# Designing a nanobody against a DUF6129 protein

The target is a DUF6129 domain-containing protein from Betaproteobacteria; the sequence used may be just one domain of it. Its binding site combines an acidic helical stretch, strands bearing nonpolar and small polar side chains, and neighboring loops, with arginines among them.

Target sequence: MISNDILGAVAAMVSEQGAGEAVVSTMRVRWPNLRFTYCSDDDMPPRLGPALTGPGFNLYLIANGDHCLALTKDPDVAIGVVVAEVVED

Starting nanobody: QVQLAETGGGLVQPGGARTLSCAASESVADINILGWYRQAPGKPRELVAEISAKGRTTYGDSLKGRFTISRDNAANTVNLQMNNLAPEDTALYYCNAKLLGYRGFVSYWGQGTQVTVSS

Modelled complex:
């Protein structure tokens, strides 16, 4: 379960520290029971949109899937967050 | 597990063209990164091309302009168009799929299809 308060805190950390592996490592220390992954937003399937958008990044909720992590819009089943960097060209 | 099956390999003359195709057991629209890699005997496996879920492409340094990767959601394949083939392109070509895992992407590989460019 991932609350709006947790999403807001994650967004603030990314805004302040920048999207990358470093900020995700800090999130894992702060919320050791949650999963965090960093990637490019280009790698995220367009079928599901982000749970939260920020300047230069999107946050997506993830849940357990059959073979790997699955995207979800439901915060009650969410086990983690993807920090997806938006790169403008 | 994601299952990947390559087709389209074989013998090709120098200067020729060939399209490799990779069928996936999961929807290619939902796979984060699809790609092609190759390995010639005695050489390390190298990136040929990757395509992201939103369509951004990346090519190996020496392959720009000759090879084109595409994602076909309707056929559920990822394809590699190879043009102006040379003996240096002789290799075993592998399909690759990357999906989200707990600490980044997890890779799945096909068995590979041989492309041989004979002089």
């Amino acid at each position: 379960m991932i609350s709006n308060d947790i999403l807001g805190a994650v967004a603030a950390m990314v805004s302040e520290q920048g999207a990358g592996e470093a900020v995700v490592s800090t999130m894992r220390v702060r919320w050791p029971n949650l999963r965090f992954t960093y990637c490019s937003d280009d790698d995220m399937p367009p079928r599901l949109g982000p749970a939260l958008t920020g300047p230069g990044f999107n946050l997506y909720l993830i849940a357990n899937g059959d073979h790997c992590l699955a995207l979800t819009k439901d915060p009650d089943v969410a086990i983690g967050v993807v920090v997806a960097e938006v790169v403008e060209d | 597990q994601v299952q990947l099956a390559e087709t389209g390999g074989g013998l090709v003359q120098p200067g020729g063209a060939r399209t490799l195709s990779c069928a996936a057991s999961e929807s290619v629209a939902d796979i984060n990164i699809l790609g092609w890699y190759r390995q010639a005997p005695g050489k390390p496996r190298e990136l040929v091309a990757e395509i992201s879920a939103k369509g951004r492409t990346t090519y190996g340094d020496s392959l720009k302009g000759r090879f084109t990767i595409s994602r076909d959601n309707a056929a559920n394949t990822v394809n590699l168009q190879m043009n102006n083939l040379a003996p240096e392109d002789t290799a075993l070509y592998y399909c690759n799929a990357k999906l989200l895992g707990y600490r980044g992407f997890v890779s799945y590989w096909g068995q590979g299809t041989q492309v041989t460019v004979s002089s």

Numbering runs sequentially along each chain, without an antibody scheme. All structures and effects described here come from computational prediction, not measurement.

Initially, the binder's CDR1 and CDR2 loops meet target D41, D42, D43, P46 and R47, while CDR3 lies against residues including target R35, T37, C39, C68, L69 and V82. Substitutions are always in the binder. Each variant is built on, and compared with, the baseline: the best design so far.

## 1. S52A

What happens when CDR2 serine 52 loses its hydroxyl?

Result: Predicted binding is improved. Serine hydrogen-bonds to the backbone of target D42, whereas alanine only rests against that residue. Binder K54, G101 and Y102 also lose hydrogen bonds, so the contacts do not explain the gain. S52A joins the baseline.

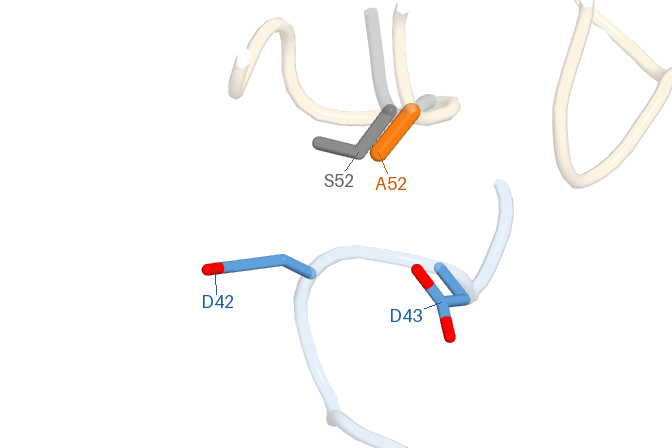
S52A beside target D42 and D43, with the old side chain gray, the new one orange and target residues blue. Each close-up shows one of several predicted models, with close polar atoms joined by dashes; the discussion ignores those that don't recur across predictions.

## 2. G104I

How does a branched side chain fare in place of this CDR3 glycine?

Result: There is a predicted loss, and G104 stays. Glycine grazes target T37, but isoleucine finds no lasting partner. Binder Y102 regains a backbone hydrogen bond to target T37, while binder L99 leaves target C68. The loop may need glycine's flexibility.

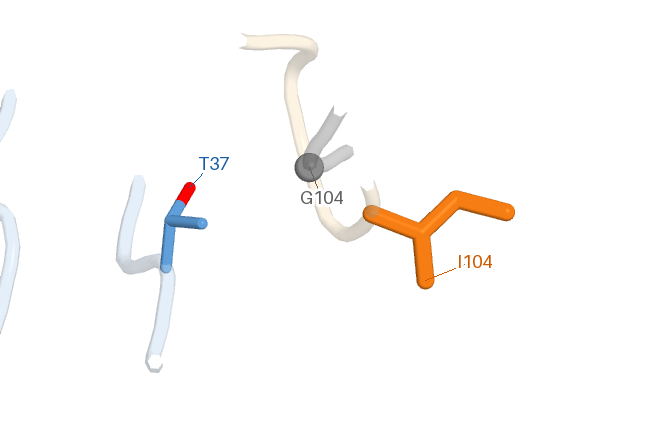
G104I with target T37.

## 3. N32S

What follows from shortening this CDR1 asparagine to serine?

Result: Predicted binding is sharply reduced, so N32 stays. Both side chains hydrogen-bond to the backbone of target D43. The contacts leave the loss unexplained, but keeping that bond is evidently not enough.

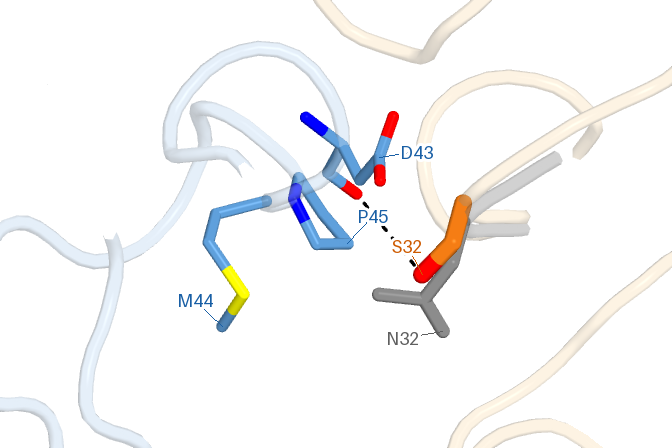
N32S near target D43, M44 and P45.

## 4. D30L+L100W

What do leucine in CDR1 and tryptophan in CDR3 do together?

Result: The pair brings a large predicted loss and is dropped. In the baseline, binder D30 forms a salt bridge with target R47, and binder L100 meets target V82 and pairs backbones with target L69. The variant cannot be placed reliably, and either the lost charge or the added bulk could be responsible.

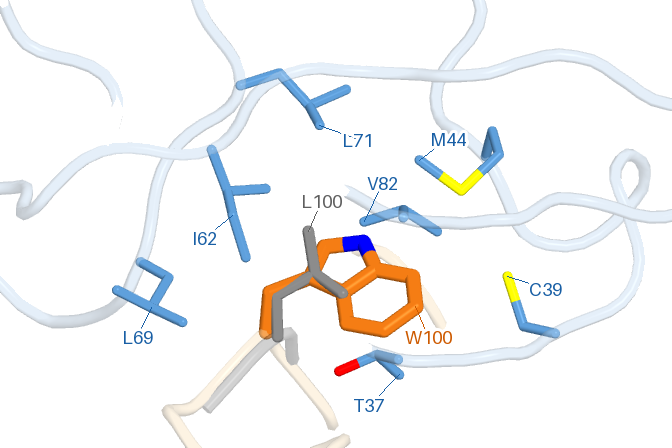
L100W among target T37, C39, M44, L69 and V82.

## 5. D30I+R56Y

What if charged residues in both CDR1 and CDR2 become uncharged?

Result: This is computed to be strongly unfavorable and is set aside. Neither new side chain can reproduce the old salt bridges, binder D30 to target R47 and binder R56 to target D42. The modelled arrangement is uncertain, and the two effects cannot be separated.

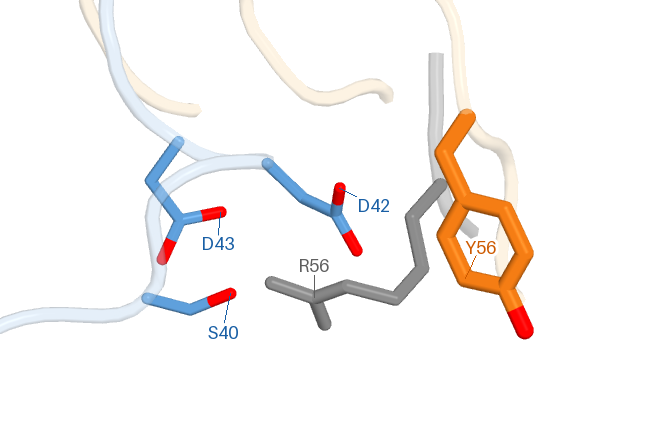
R56Y near target S40, D42 and D43.

## 6. R103G

What is the effect of removing this CDR3 arginine side chain?

Result: Predicted binding is essentially unchanged, and the baseline keeps R103. Arginine has no persistent target contact in this baseline, and glycine only brushes target T37, which suggests little is at stake here.

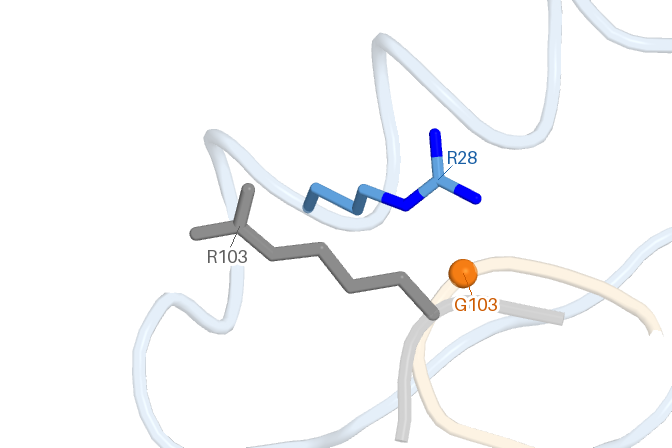
R103G with target R28.

## 7. N32G+Y102N

How does the binder respond to smaller residues in both CDR1 and CDR3?

Result: A large predicted loss leaves the baseline as it is. Binder N32 had bonded to the backbone of target D43, and binder Y102 had lain against target R35; no dependable complex emerges for the variant. N32S makes position 32 a suspect, but neither substitution is tested alone.

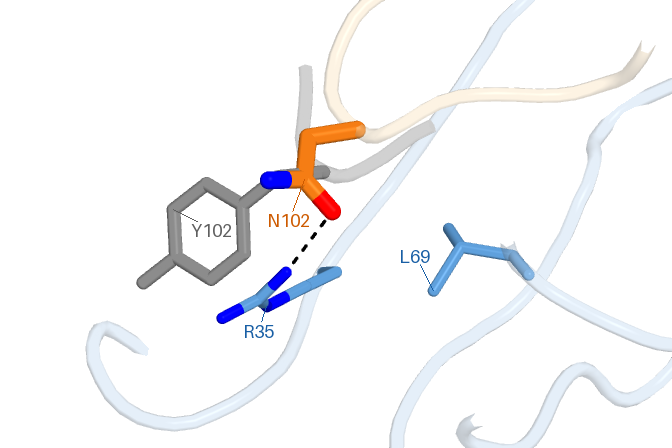
Y102N near target R35 and L69.

## 8. V106I

What does one extra carbon do at this CDR3 position?

Result: It yields a predicted gain, and V106I enters the baseline. Valine makes no consistent contact, whereas isoleucine just reaches target H67 and C68. Binder N32 also settles against target D43. The longer side chain may help seat the binder, though its own contact is light.

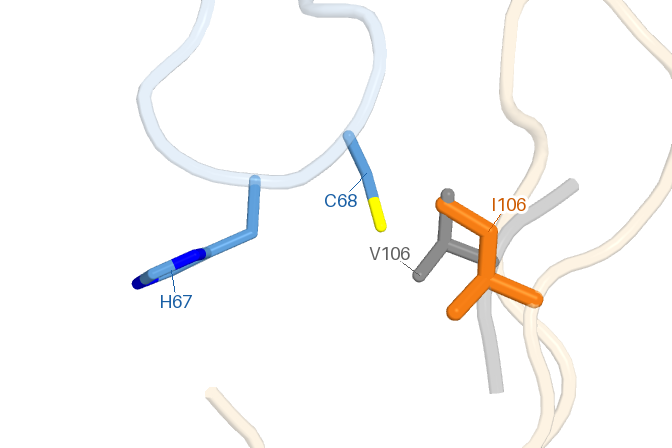
V106I beside target H67 and C68.

## 9. N32L

What happens with a nonpolar residue of about asparagine's size in CDR1?

Result: Predicted binding is reduced, so N32 remains. Leucine lies against target D43 and P45 but cannot hydrogen-bond through its side chain. Binder D30 picks up target L71 and binder A53 meets target P45, while binder A52 and A53 lose their contacts with target D42, and binder L100 leaves target T37. The new packing apparently fails to repay these losses.

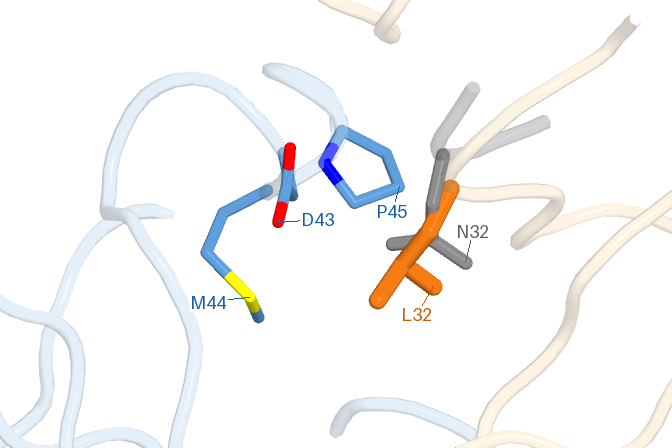
N32L with target D43, M44 and P45.

## 10. L100Y

How does tyrosine compare with this CDR3 leucine?

Result: The substitution is computed to be unfavorable and is not kept. Leucine nestles among target T37, C39, L69 and V82. Tyrosine keeps the C39 contact and the backbone bond to L69, but otherwise trades that patch for contact and a hydrogen bond with target D43. Binder F105 loses target C39 and D43, and binder N32 its packing against D43. An aromatic ring may fit poorly here, consistent with the earlier variant containing L100W.

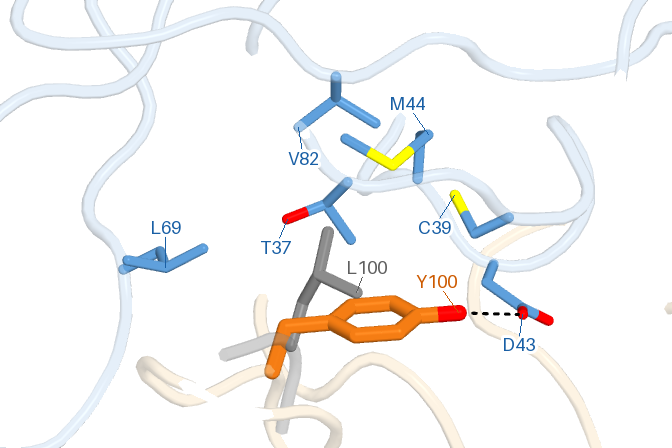
L100Y among target T37, C39, D43, L69 and V82.

## 11. D30N+Y102W

What comes of a neutral amide in CDR1 and a larger ring in CDR3?

Result: Predicted binding stays about level, and neither substitution is adopted. Binder N30 gives up the salt bridge to target R47 and only skims target P45. Binder W102 retains tyrosine's contacts with target R35 and L69, adding target I79 and a backbone hydrogen bond to target R28. The effects may cancel, or both may be small.

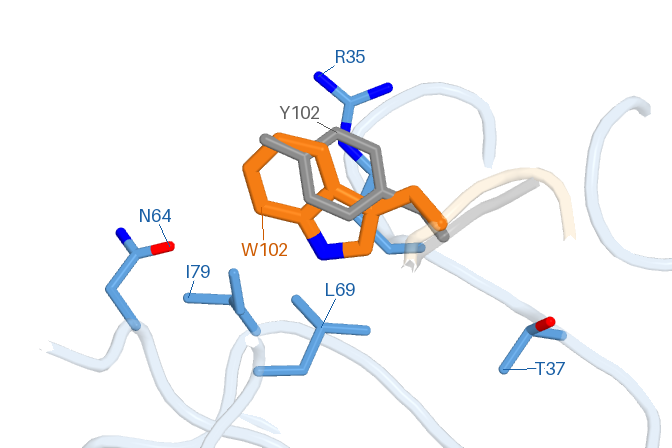
Y102W near target R35, T37, N64, L69 and I79.

## 12. N32V

How does valine behave at this CDR1 position?

Result: Predicted binding is greatly reduced, and N32 is retained. Asparagine both touches and hydrogen-bonds to target D43; with valine, the binder's placement is uncertain. Together with serine and leucine, this suggests that asparagine's shape and polarity both matter.

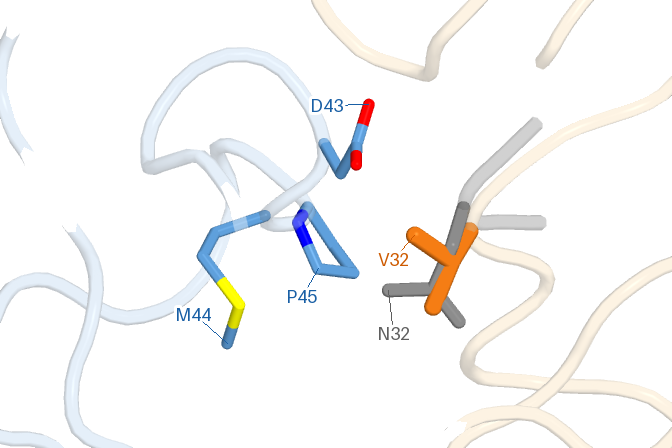
N32V near target D43, M44 and P45.

## 13. G101I+Y102D

What do isoleucine and aspartate do side by side in CDR3?

Result: The pair is computed to be favorable, and both join the baseline. Binder G101 only grazed target T37 and L69; I101 lies against target C68 and hydrogen-bonds through its backbone to target T37. Binder D102 exchanges tyrosine's packing against target R35 and L69 for a salt bridge with R35 and backbone hydrogen bonds to target R28 and T37. Binder F105 loses target C39. Added nonpolar contact and charge pairing could both contribute, so neither substitution alone earns the credit.

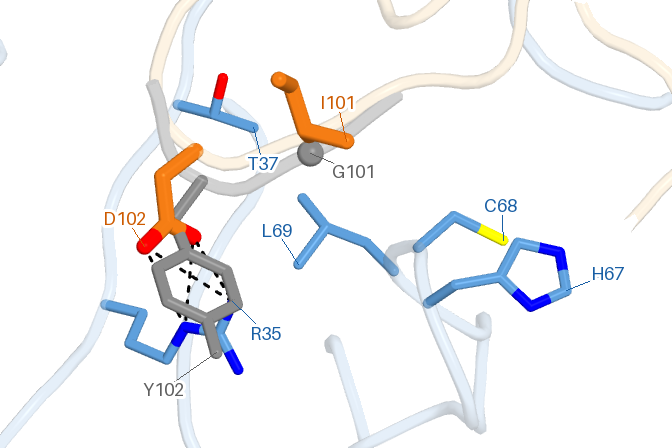
G101I+Y102D with target R35, T37, H67, C68 and L69.

## 14. F105A

What happens when this CDR3 phenylalanine is trimmed to alanine?

Result: A predicted loss follows, and F105 stays. The ring lies against target D43, while alanine keeps no regular contact. Binder L100 also loses target T37 and V82, so the ring may help position that leucine.

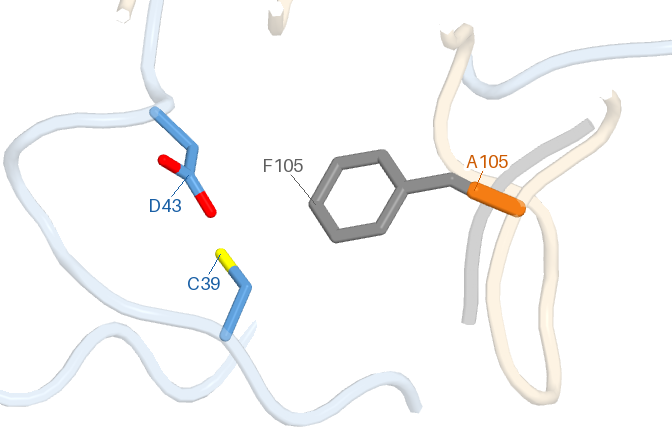
F105A with target C39 and D43.

## 15. R56F

What does an aromatic ring do in place of this CDR2 arginine?

Result: It is computed to be strongly unfavorable, so R56 stays. Arginine lies along target D42 and forms salt bridges with target D42 and D89; phenylalanine scarcely reaches D42. This acidic spot probably needs a positive partner, which also fits the earlier variant containing R56Y.

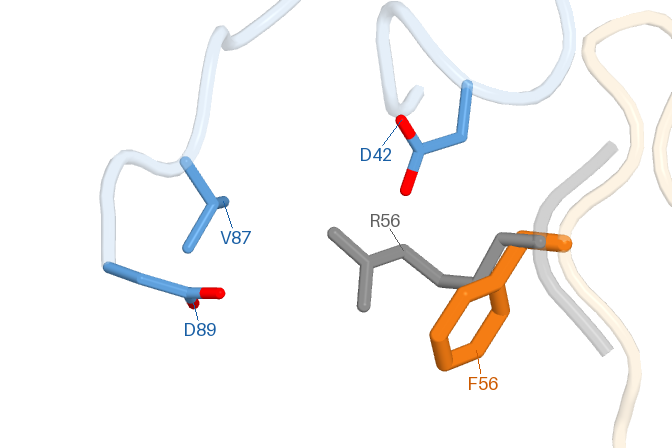
R56F near target D42, V87 and D89.

## 16. N32Y

How does a large aromatic side chain fare at this CDR1 position?

Result: The predicted loss is large, and N32 is kept. Tyrosine spreads across target D43, M44 and P45 but lacks asparagine's bond to the D43 backbone. Binder R56 gains a salt bridge with target D43 and binder F105 regains target C39, yet binder A52 and A53 lose target D42, and binder K54 loses its hydrogen bond to target Y60. As with leucine, extra packing seems to come at CDR2's expense.

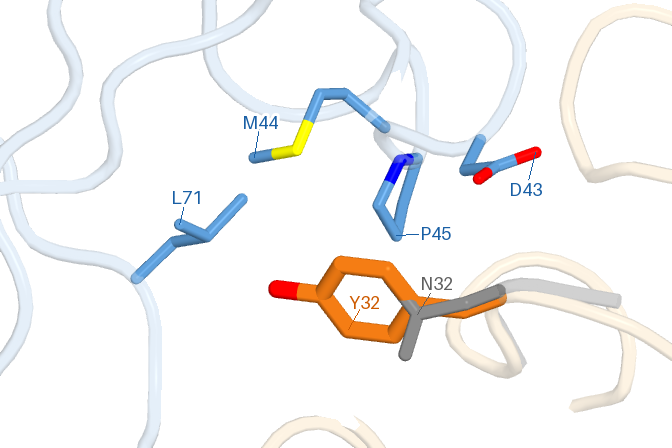
N32Y with target D43, M44, P45 and L71.

## 17. A53N+D102Y

What follows from adding asparagine in CDR2 while restoring tyrosine in CDR3?

Result: Predicted binding is much reduced, and both are discarded. Binder N53 keeps alanine's backbone bond with target D42 and adds contact with target M44 and P45. Binder Y102 lies against target R35 and L69 without aspartate's salt bridge or backbone bonds, and binder R103 moves away from target R28. Those lost bonds may matter, but A53N could contribute too.

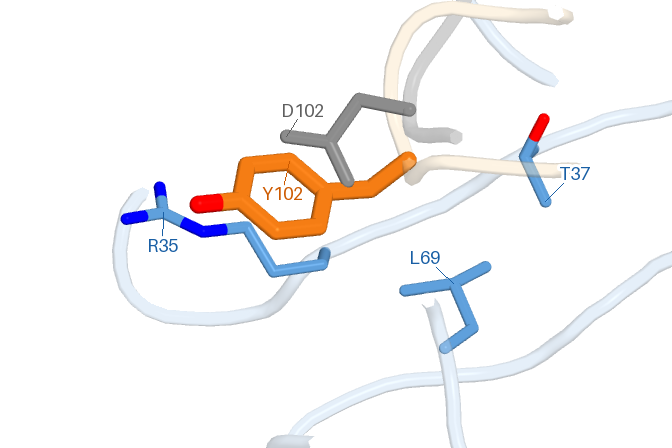
D102Y near target R35, T37 and L69.

## 18. I101T+D102Y

What if that CDR3 tyrosine is instead paired with a neighboring threonine?

Result: The combination gives a predicted loss and is not carried forward. Binder T101 only brushes target T37 and L69, giving up isoleucine's C68 contact and backbone bond to T37. Binder Y102 rests against target R35, again without aspartate's bonds. Both variants containing D102Y fare worse, which supports aspartate here without isolating its effect.

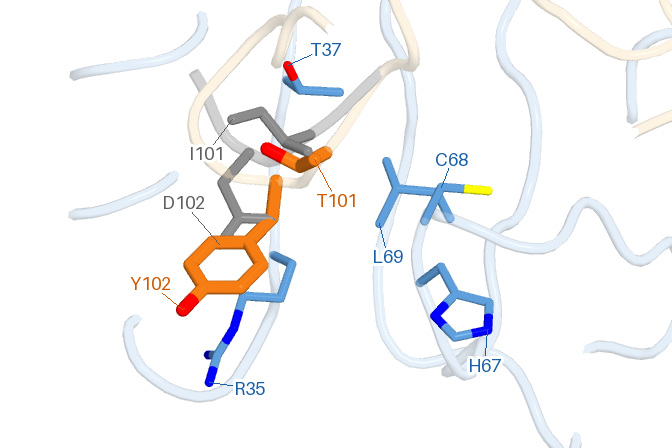
I101T+D102Y with target R35, T37, H67, C68 and L69.

## The final design

The best design overall carries S52A+G101I+Y102D+V106I. It shows a large predicted gain over the start, and its interface is modelled with confidence.

Final nanobody: QVQLAETGGGLVQPGGARTLSCAASESVADINILGWYRQAPGKPRELVAEIAAKGRTTYGDSLKGRFTISRDNAANTVNLQMNNLAPEDTALYYCNAKLLIDRGFISYWGQGTQVTVSS

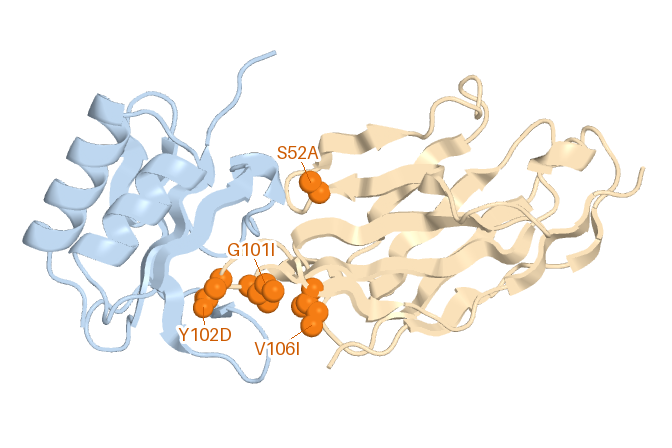
The final complex, with the target pale blue, the binder pale orange and side chains that differ from the start as orange spheres.

## What this target wants from a binder

Around target D41, D42, D43 and D89, the predictions favor positive charge and a precise fit. Binder R56 pairs with target D42 and D89, and binder K54, never varied, pairs with target D41. Alanine is preferred to serine at binder position 52. Asparagine at binder position 32, bonded to the backbone of target D43, outperforms every replacement tried.

Across the target's strands and nearby loop, the predictions favor aliphatic side chains in CDR3: L100 against target T37, C39, L69 and V82, I101 against target C68, and isoleucine at 106. Binder F105 lies against target D43 and may support L100. Binder D102, favored together with I101, complements target R35. Binder D30 likewise pairs with target R47, though its importance is unresolved.

The predictions argue against replacing binder N32, putting aromatics at binder positions 56 or 100, filling out G104 with isoleucine, or trimming F105. Extra nonpolar contact near target P45 is not a reliable route to predicted improvement.